Scientist: The target is a RidA family protein: MKTVVTESSKKRNAPYSPGVIHNGILYVSGQLALVPETGCVPEGGIHAHAAQALRNLDEVLCAAGVPRECVLQCRIYTPDVAYWDAINEEYVKYFGEHRPARVVVPSGPLHYGSLVEIEALAAVPGSGDGER

The starting design is a 78-residue minibinder: SKLAKVIRETWDVYDKLESLRERIILMRGVYLYTNQESAEGRRRAARKFKRLIDEAEKRGELSEKAVRELRKLLKELQ

The predicted pose of the binder on its target:
């Protein structure tokens, strides 16, 4: 088992890791829409929140050396299903032709007033023999 | 920050690449580099990244465009 550390996580004293790798799978902790520099959600409503949460996912993927195309599953939490279309628009911009397994879950209020939280699982490339 | 710049540049290159194989080389090379805490470690990681690019090129896994973009990124990490 290997924990992932990010620059953002070094600034926090949280009781969880941004990600954990075990048996070739990266488990990504839920990413809220927090802007790393401010610790607050961005202005611009759901589109800005979804884009920011996906950028926060990028930080974890980069720290783990994992392409976006290796994301296997996304679980997306939102306090209101009315945000579905906006979330989907930003998701499609982010993943392009890649289509992870997905669920969008209507939740209660998310921490810090975030309108979205994204949890993911990804395959770590070259976790097998002979890869560098 | 420096690391934030590296992350942003990585994903800019990612968008210019066209195959999963090319993107795997990118992400692995960047991973090696970003996990270093010293200048000597980063120099060693950069040499490994160069080797990854050269070997992938020999195996026919990278387009000419991908080689150029990856080498450009590697130079900027210096």
């Amino acid at each position: 088992m290997k924990t992932v550390v990010t620059e953002s996580s070094k600034k926090r004293n949280a009781p969880y890791s941004p990600g954990v790798i075990h048996n070739g799978i990266l488990y990504v902790s839920g990413q809220l829409a927090l802007v790393p520099e401010t610790g607050c959600v961005p202005e611009g409503g759901i589109h800005a929140h979804a884009a920011q949460a996906l950028r926060n996912l990028d930080e974890v993927l980069c720290a783990a050396g994992v392409p976006r195309e290796c994301v296997l599953q996304c679980r997306i939490y939102t306090p209101d299903v009315a945000y579905w279309d906006a979330i989907n628009e930003e998701y499609v911009k982010y993943f392009g032709e890649h289509r992870p397994a997905r669920v969008v879950v209507p939740s209660g209020p998310l921490h810090y007033g975030s309108l979205v939280e994204i949890e993911a699982l990804a395959a770590v490339p070259g976790s097998g023999d002979g890869e560098r | 920050s420096k690391l934030a710049k590296v992350i942003r540049e990585t994903w800019d290159v990612y968008d210019k690449l066209e195959s999963l194989r090319e993107r795997i080389i990118l992400m692995r090379g960047v991973y090696l580099y970003t996990n270093q805490e010293s200048a000597e470690g980063r120099r060693r990681a950069a040499r490994k990244f160069k080797r990854l690019i050269d070997e992938a090129e020999k195996r026919g896994e990278l387009s000419e465009k991908a080689v150029r973009e990856l080498r450009k990124l590697l130079k900027e990490l210096q």

Where do they meet?

Colleague: The binder's first two helices cover the target's stretch from D58 to E69. There the target offers a mostly nonpolar patch around C62, G65, V66 and P67, with charged R68 and E69 alongside and P125 nearby. All structures and binding outcomes here are computed, not measured.

Scientist: The first design is D15R/R23W/Y31H. Binder D15 and R23 form salt bridges with target R68 and E69, while Y31 hydrogen-bonds to K2 and rests on A63, A64 and G65. How does it fare against the start?

Colleague: It is predicted to fare far worse, with no reliable placement on the target. Removing the charges that complement R68 and E69 is a plausible cause, but the swaps' effects cannot be separated. The start remains the current lead.

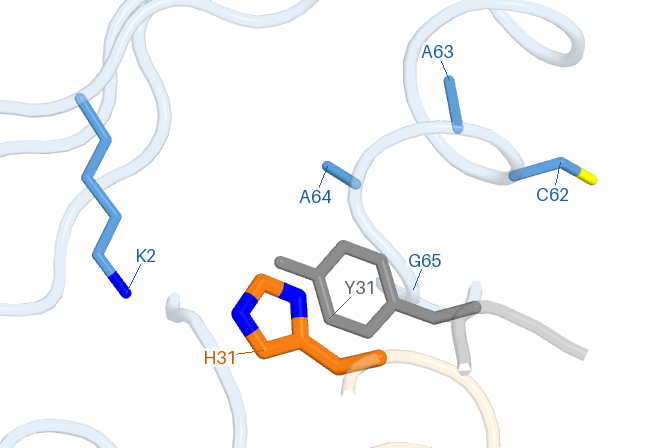
Y31H near target K2 and C62 to G65, with the old side chain gray, the new one orange and target residues blue. Here and below, any dashes link polar atoms that lie close in one sampled model; the text follows the consensus of the predictions, so the two can differ.

Scientist: M27K replaces a methionine lying against target C62, G65, V66 and P67. True or false: it binds less tightly than the current lead.

Colleague: True, far less tightly in the prediction, and no dependable pose emerges. Burying lysine's charge in that nonpolar patch is probably costly.

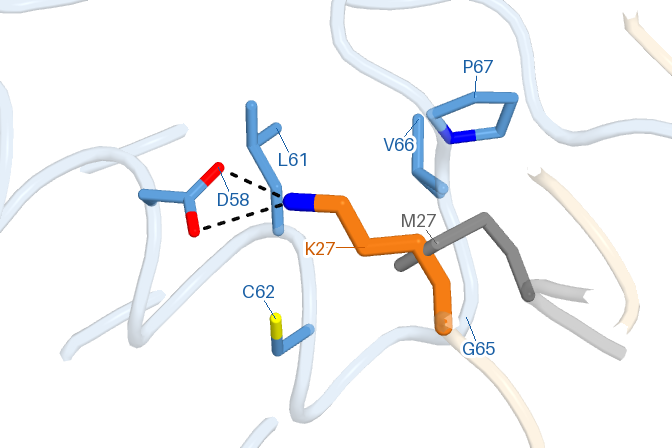
M27K beside target C62, G65, V66 and P67.

Scientist: Take Y14F/L20A/R23L. Binder Y14 contacts target P67 and R68, and hydrogen-bonds to E69 and the backbone of R68 and E69. L20 touches P67 and E69, and R23 pairs with E69. Would this bind less well?

Colleague: Yes, it is expected to bind far less well, and its placement is uncertain. The tyrosine hydroxyl, some nonpolar bulk and a positive charge vanish together, so any could matter.

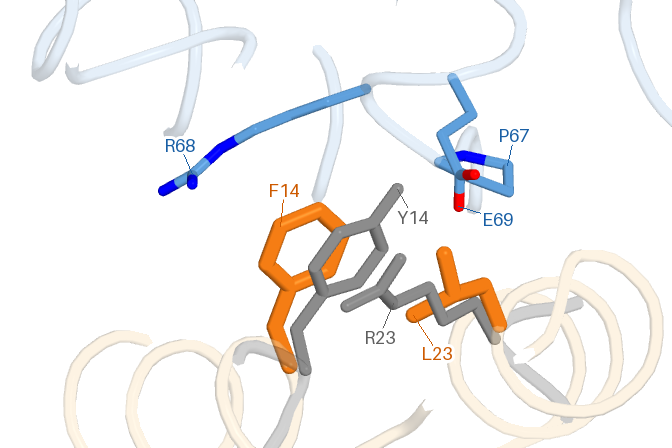
Y14F and R23L laid onto the earlier design's pose, by target P67, R68 and E69.

Scientist: How does L20M fare, changing only that leucine on target P67 and E69?

Colleague: It fares worse in the prediction. Methionine reaches the same residues, so the contacts don't explain the drop. Perhaps the branched, less flexible leucine fits better.

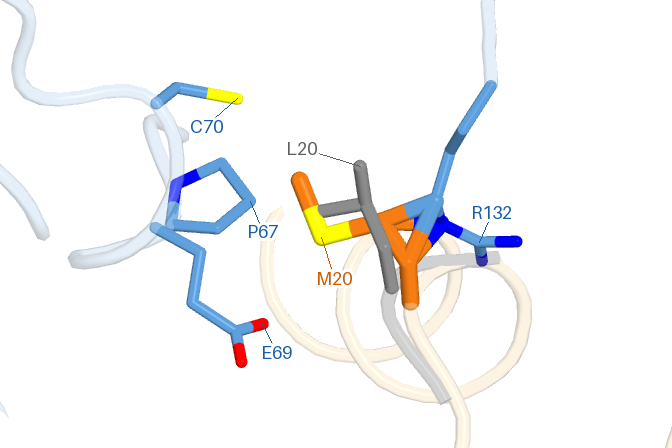
L20M near target P67, E69 and C70.

Scientist: I24M changes the isoleucine resting on target P125. True or false: binding weakens.

Colleague: True, predicted binding is far weaker. Methionine still meets P125, but the binder shifts, suggesting that isoleucine's shape helps seat the second helix.

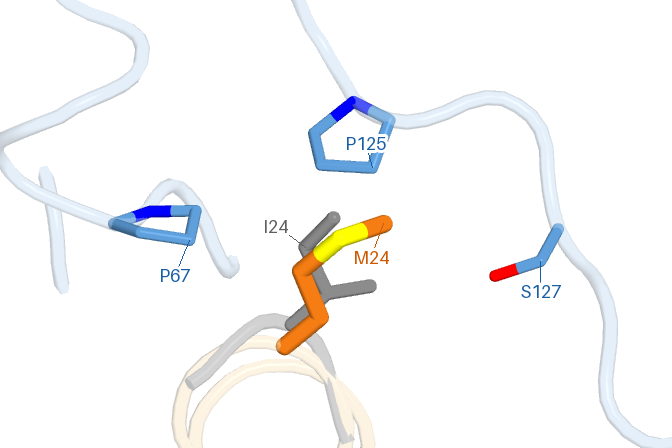
I24M beside target P67, P125 and S127.

Scientist: L20H/I24M/R28K alters both of those positions, plus an arginine that only grazes target G65, P125 and E131. Would it bind less well than the current lead?

Colleague: Yes, far less well by prediction, with no convincing pose. I24M is damaging alone and might suffice, so this says little about the other swaps.

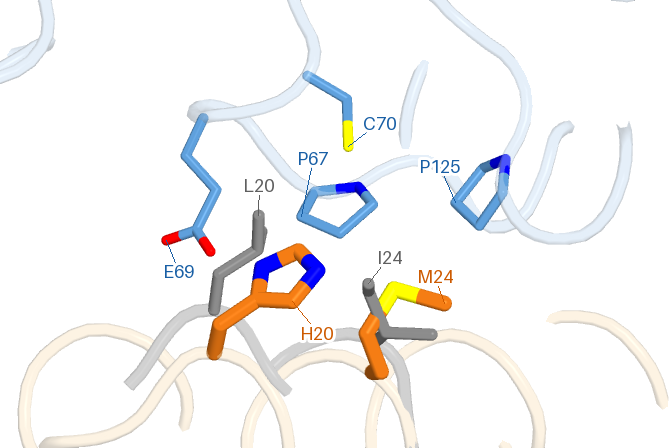
L20H and I24M near target P67, E69, C70 and P125.

Scientist: Y14K replaces the tyrosine that lies on target P67 and R68 and bonds to the backbone there. How does it fare?

Colleague: Far worse, as computed, and the binder has no clear placement. Lysine likely cannot reproduce the ring's packing or the hydroxyl's geometry, and it brings positive charge near R68.

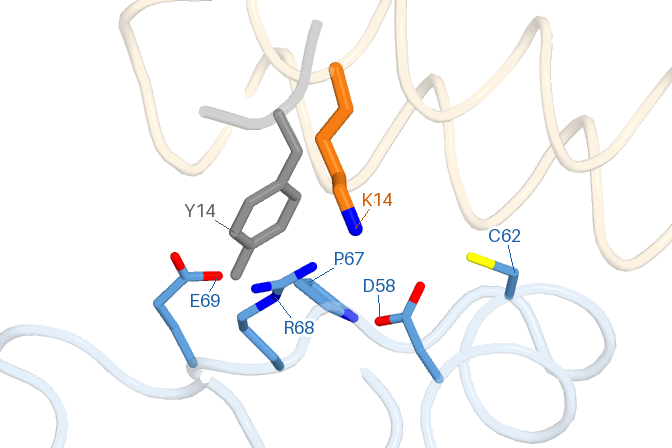
Y14K beside target P67, R68 and E69.

Scientist: In L3M/D12E/E37D, binder L3 touches target E7, while D12 in the first helix and E37 in a loop make no lasting target contact. True or false: this binds less tightly.

Colleague: False; it is predicted to bind more tightly and becomes the current lead. M3 still touches E7, and neither acidic residue engages the target steadily, so the contacts leave the gain unexplained.

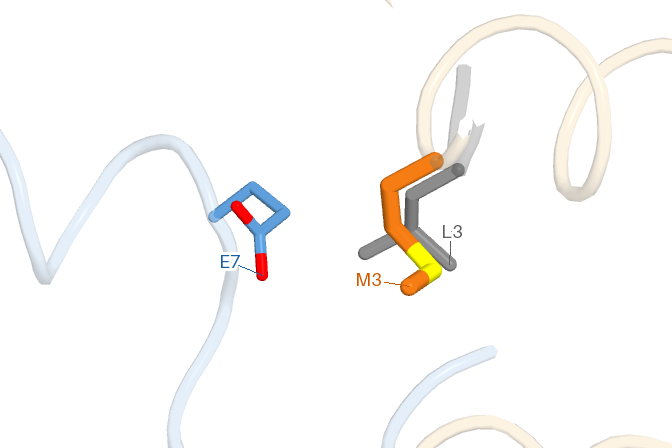
L3M next to target E7.

Scientist: On that new lead, W11E replaces a tryptophan that contacts target D58, L61, C62 and R68 and hydrogen-bonds to the D58 backbone. Would it bind less well?

Colleague: Yes, modelled binding is far poorer, without a trustworthy pose. Glutamate lacks the broad ring and its hydrogen-bond donor, and may also repel D58.

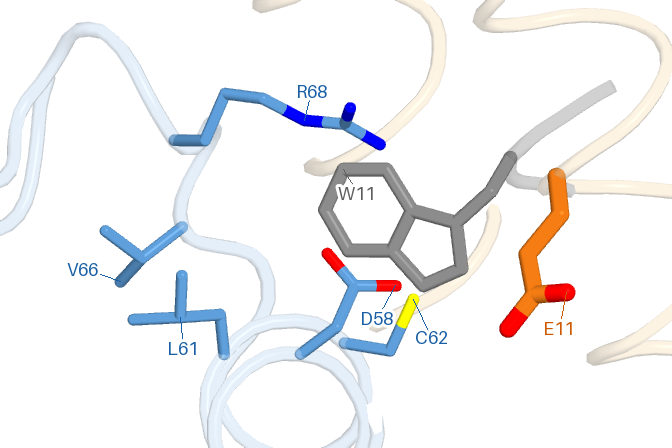
W11E among target D58, L61, C62 and R68.

Scientist: R23E reverses the charge of the arginine paired with target E69. How does it compare with the current lead?

Colleague: It is predicted to fare far worse, and no reliable complex emerges. A salt bridge presumably gives way to repulsion between two acids.

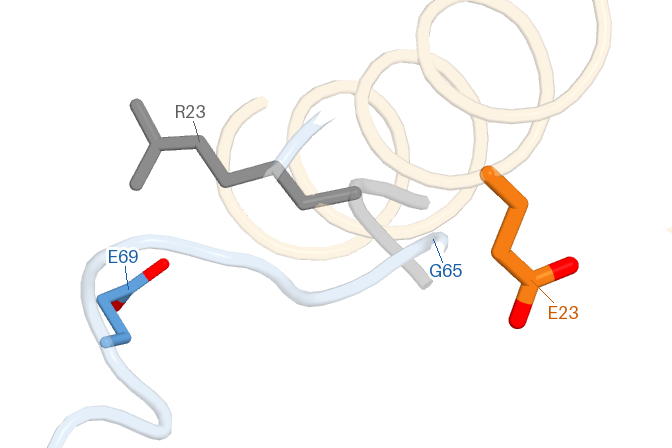
R23E laid onto the earlier design's pose, with target G65 and E69.

Scientist: Consider L20F/M27Y/T34I, all in the second helix. L20 contacts target P67 and E69, M27 covers the nonpolar patch, and T34 brushes C62 and A63. True or false: it binds less tightly.

Colleague: True, far less tightly as modelled. F20 trades P67 for C70, Y27 extends to L61 and hydrogen-bonds to D58, and I34 settles on C62 and A63. Binder W11 and Y14 also gain contacts, but W11 loses L61 and its backbone bond to D58, and I7 loses E59. The added bulk may disturb the first helix's fit, though no single swap can be blamed.

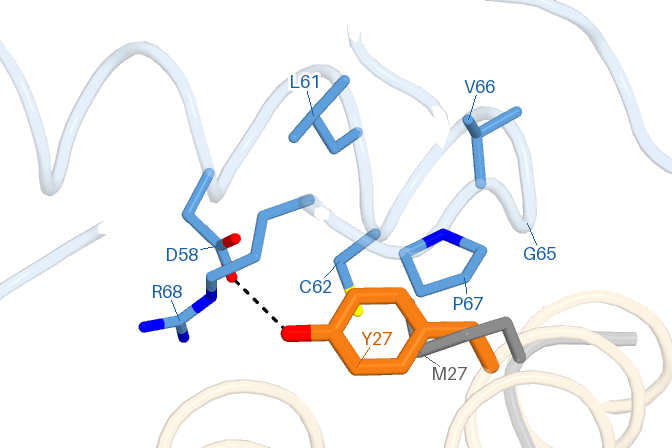
M27Y near target D58, L61, C62 and G65 to R68.

Scientist: M3L returns the methionine touching target E7 to leucine, keeping E12 and D37. Would it bind less well?

Colleague: No, it is expected to bind about as well, and the current lead keeps M3. Leucine touches E7 too, and binder S1 regains a hydrogen bond to it. The earlier gain thus seems not to need methionine.

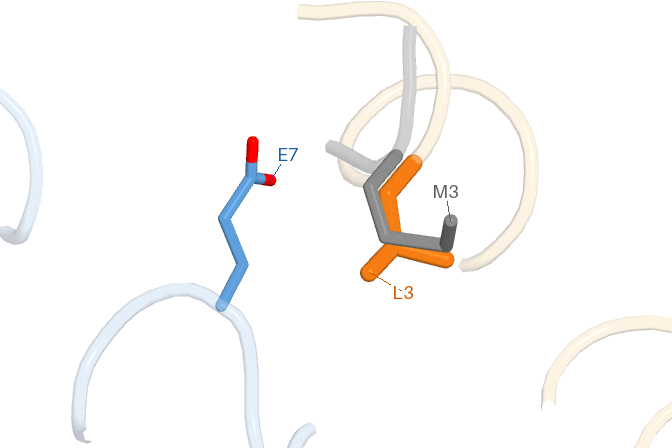
M3L next to target E7.

Scientist: How does R23K fare, putting lysine in place of the arginine that bridges to target E69?

Colleague: It fares better in the prediction and becomes the current lead. K23 keeps the salt bridge and also lies against E69, while binder L20 loses its contact with that residue. Given R23E, positive charge appears important here, and the shorter lysine may fit more closely.

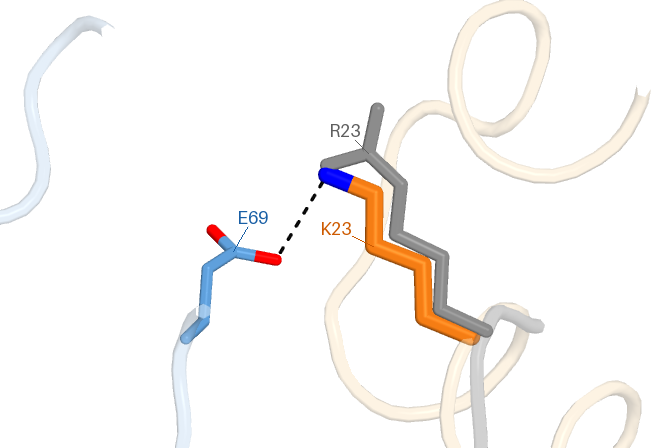
R23K beside target E69.

Scientist: In I7N/I24D/E55D, binder I7 rests on target E59 and C62, I24 rests on P125, and E55 in the third helix has no regular target partner. True or false: binding weakens.

Colleague: True, computed binding is far weaker, and the pose is unresolved. Making two nonpolar contact residues polar is the likely cause, though none of these swaps is isolated.

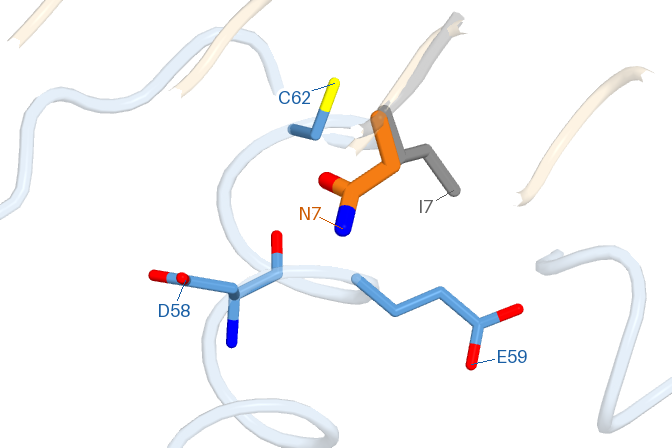
I7N laid onto the earlier design's pose, near target D58, E59 and C62.

Scientist: Y31A removes the tyrosine that hydrogen-bonds to target K2 and covers A64 and G65. Would it bind less well?

Colleague: No, about as well by prediction; the current lead keeps Y31. Alanine only skims C62 to G65, and binder W11 loses its backbone bond to D58, but binder D37 gains a salt bridge with target K10. That may compensate, or the ring may simply contribute little.

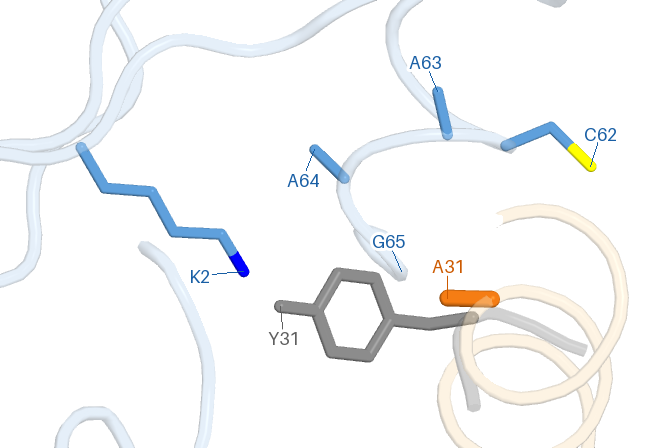
Y31A near target K2 and C62 to G65.

Scientist: L52K changes a third-helix leucine that scarcely reaches target R132. How does it fare?

Colleague: It is predicted to fare better and becomes the current lead. K52 itself has no stable target contact, but binder R28 now hydrogen-bonds to the backbone of A64 and G65 and leans on P125. The benefit may be indirect, through the positioning of R28.

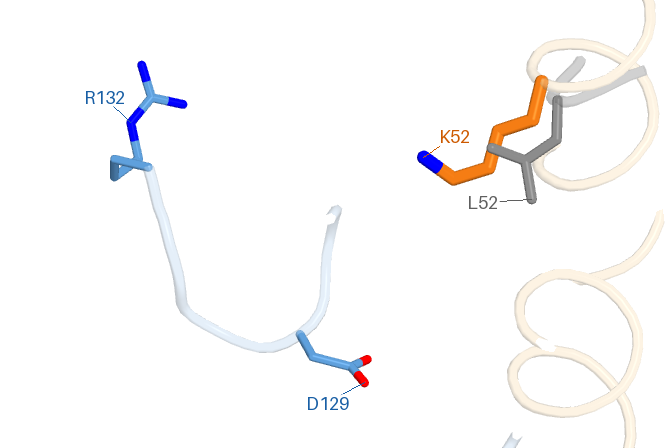
L52K with target D129 and R132.

Scientist: D15Q neutralizes the aspartate paired with target R68. True or false: it binds less tightly than the current lead.

Colleague: True, predicted binding is far weaker. Glutamine makes only glancing contact with R68, which suggests that the salt bridge matters and polarity alone cannot replace it.

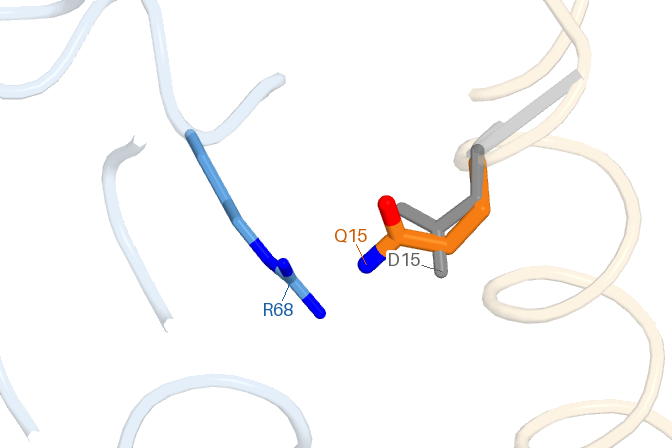
D15Q beside target R68.

Scientist: Which design is best overall?

Colleague: The one carrying L3M/D12E/R23K/E37D/L52K. It is predicted to bind far better than the start, with a confidently modelled interface in which binder R28 also forms a salt bridge with target D129. Its sequence is: SKMAKVIRETWEVYDKLESLREKIILMRGVYLYTNQDSAEGRRRAARKFKRKIDEAEKRGELSEKAVRELRKLLKELQ

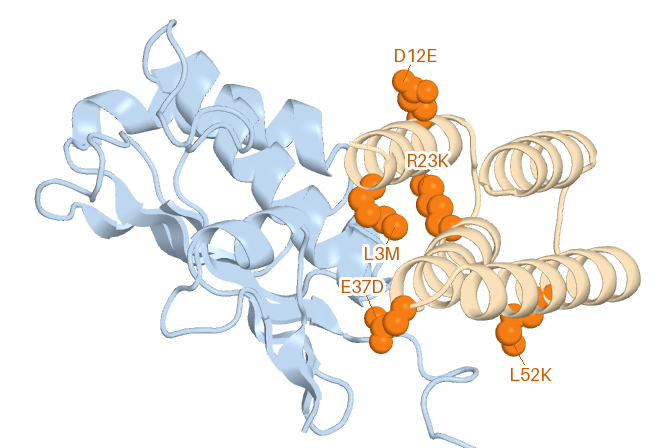
The whole final complex, with the target pale blue, the binder pale orange and side chains that differ from the start as orange spheres.

Scientist: So what does this target want from a binder?

Colleague: The predictions favor a closely fitted nonpolar core: binder W11 against target L61 and C62, M27 across C62 and G65 to P67, L20 on P67 and I24 on P125. Binder I7 and T10 also touch C62, though neither is changed alone. Beside that core, they favor Y14, with its ring on P67 and R68 and its hydroxyl at the target backbone. They also favor complementary charges: acidic D15 facing target R68, and a basic residue at 23, preferably lysine, facing E69. Lysine at 52 helps, possibly by letting R28 engage the target, while position 3 accepts leucine or methionine and position 31 tolerates alanine.

They disfavor charged replacements at binder positions 11, 14 and 27, neutralizing D15, and reversing the charge at 23. Extra nonpolar bulk is no guarantee of improvement, and even methionine at 20 or 24 lowers predicted binding, so shape appears to matter along with chemistry.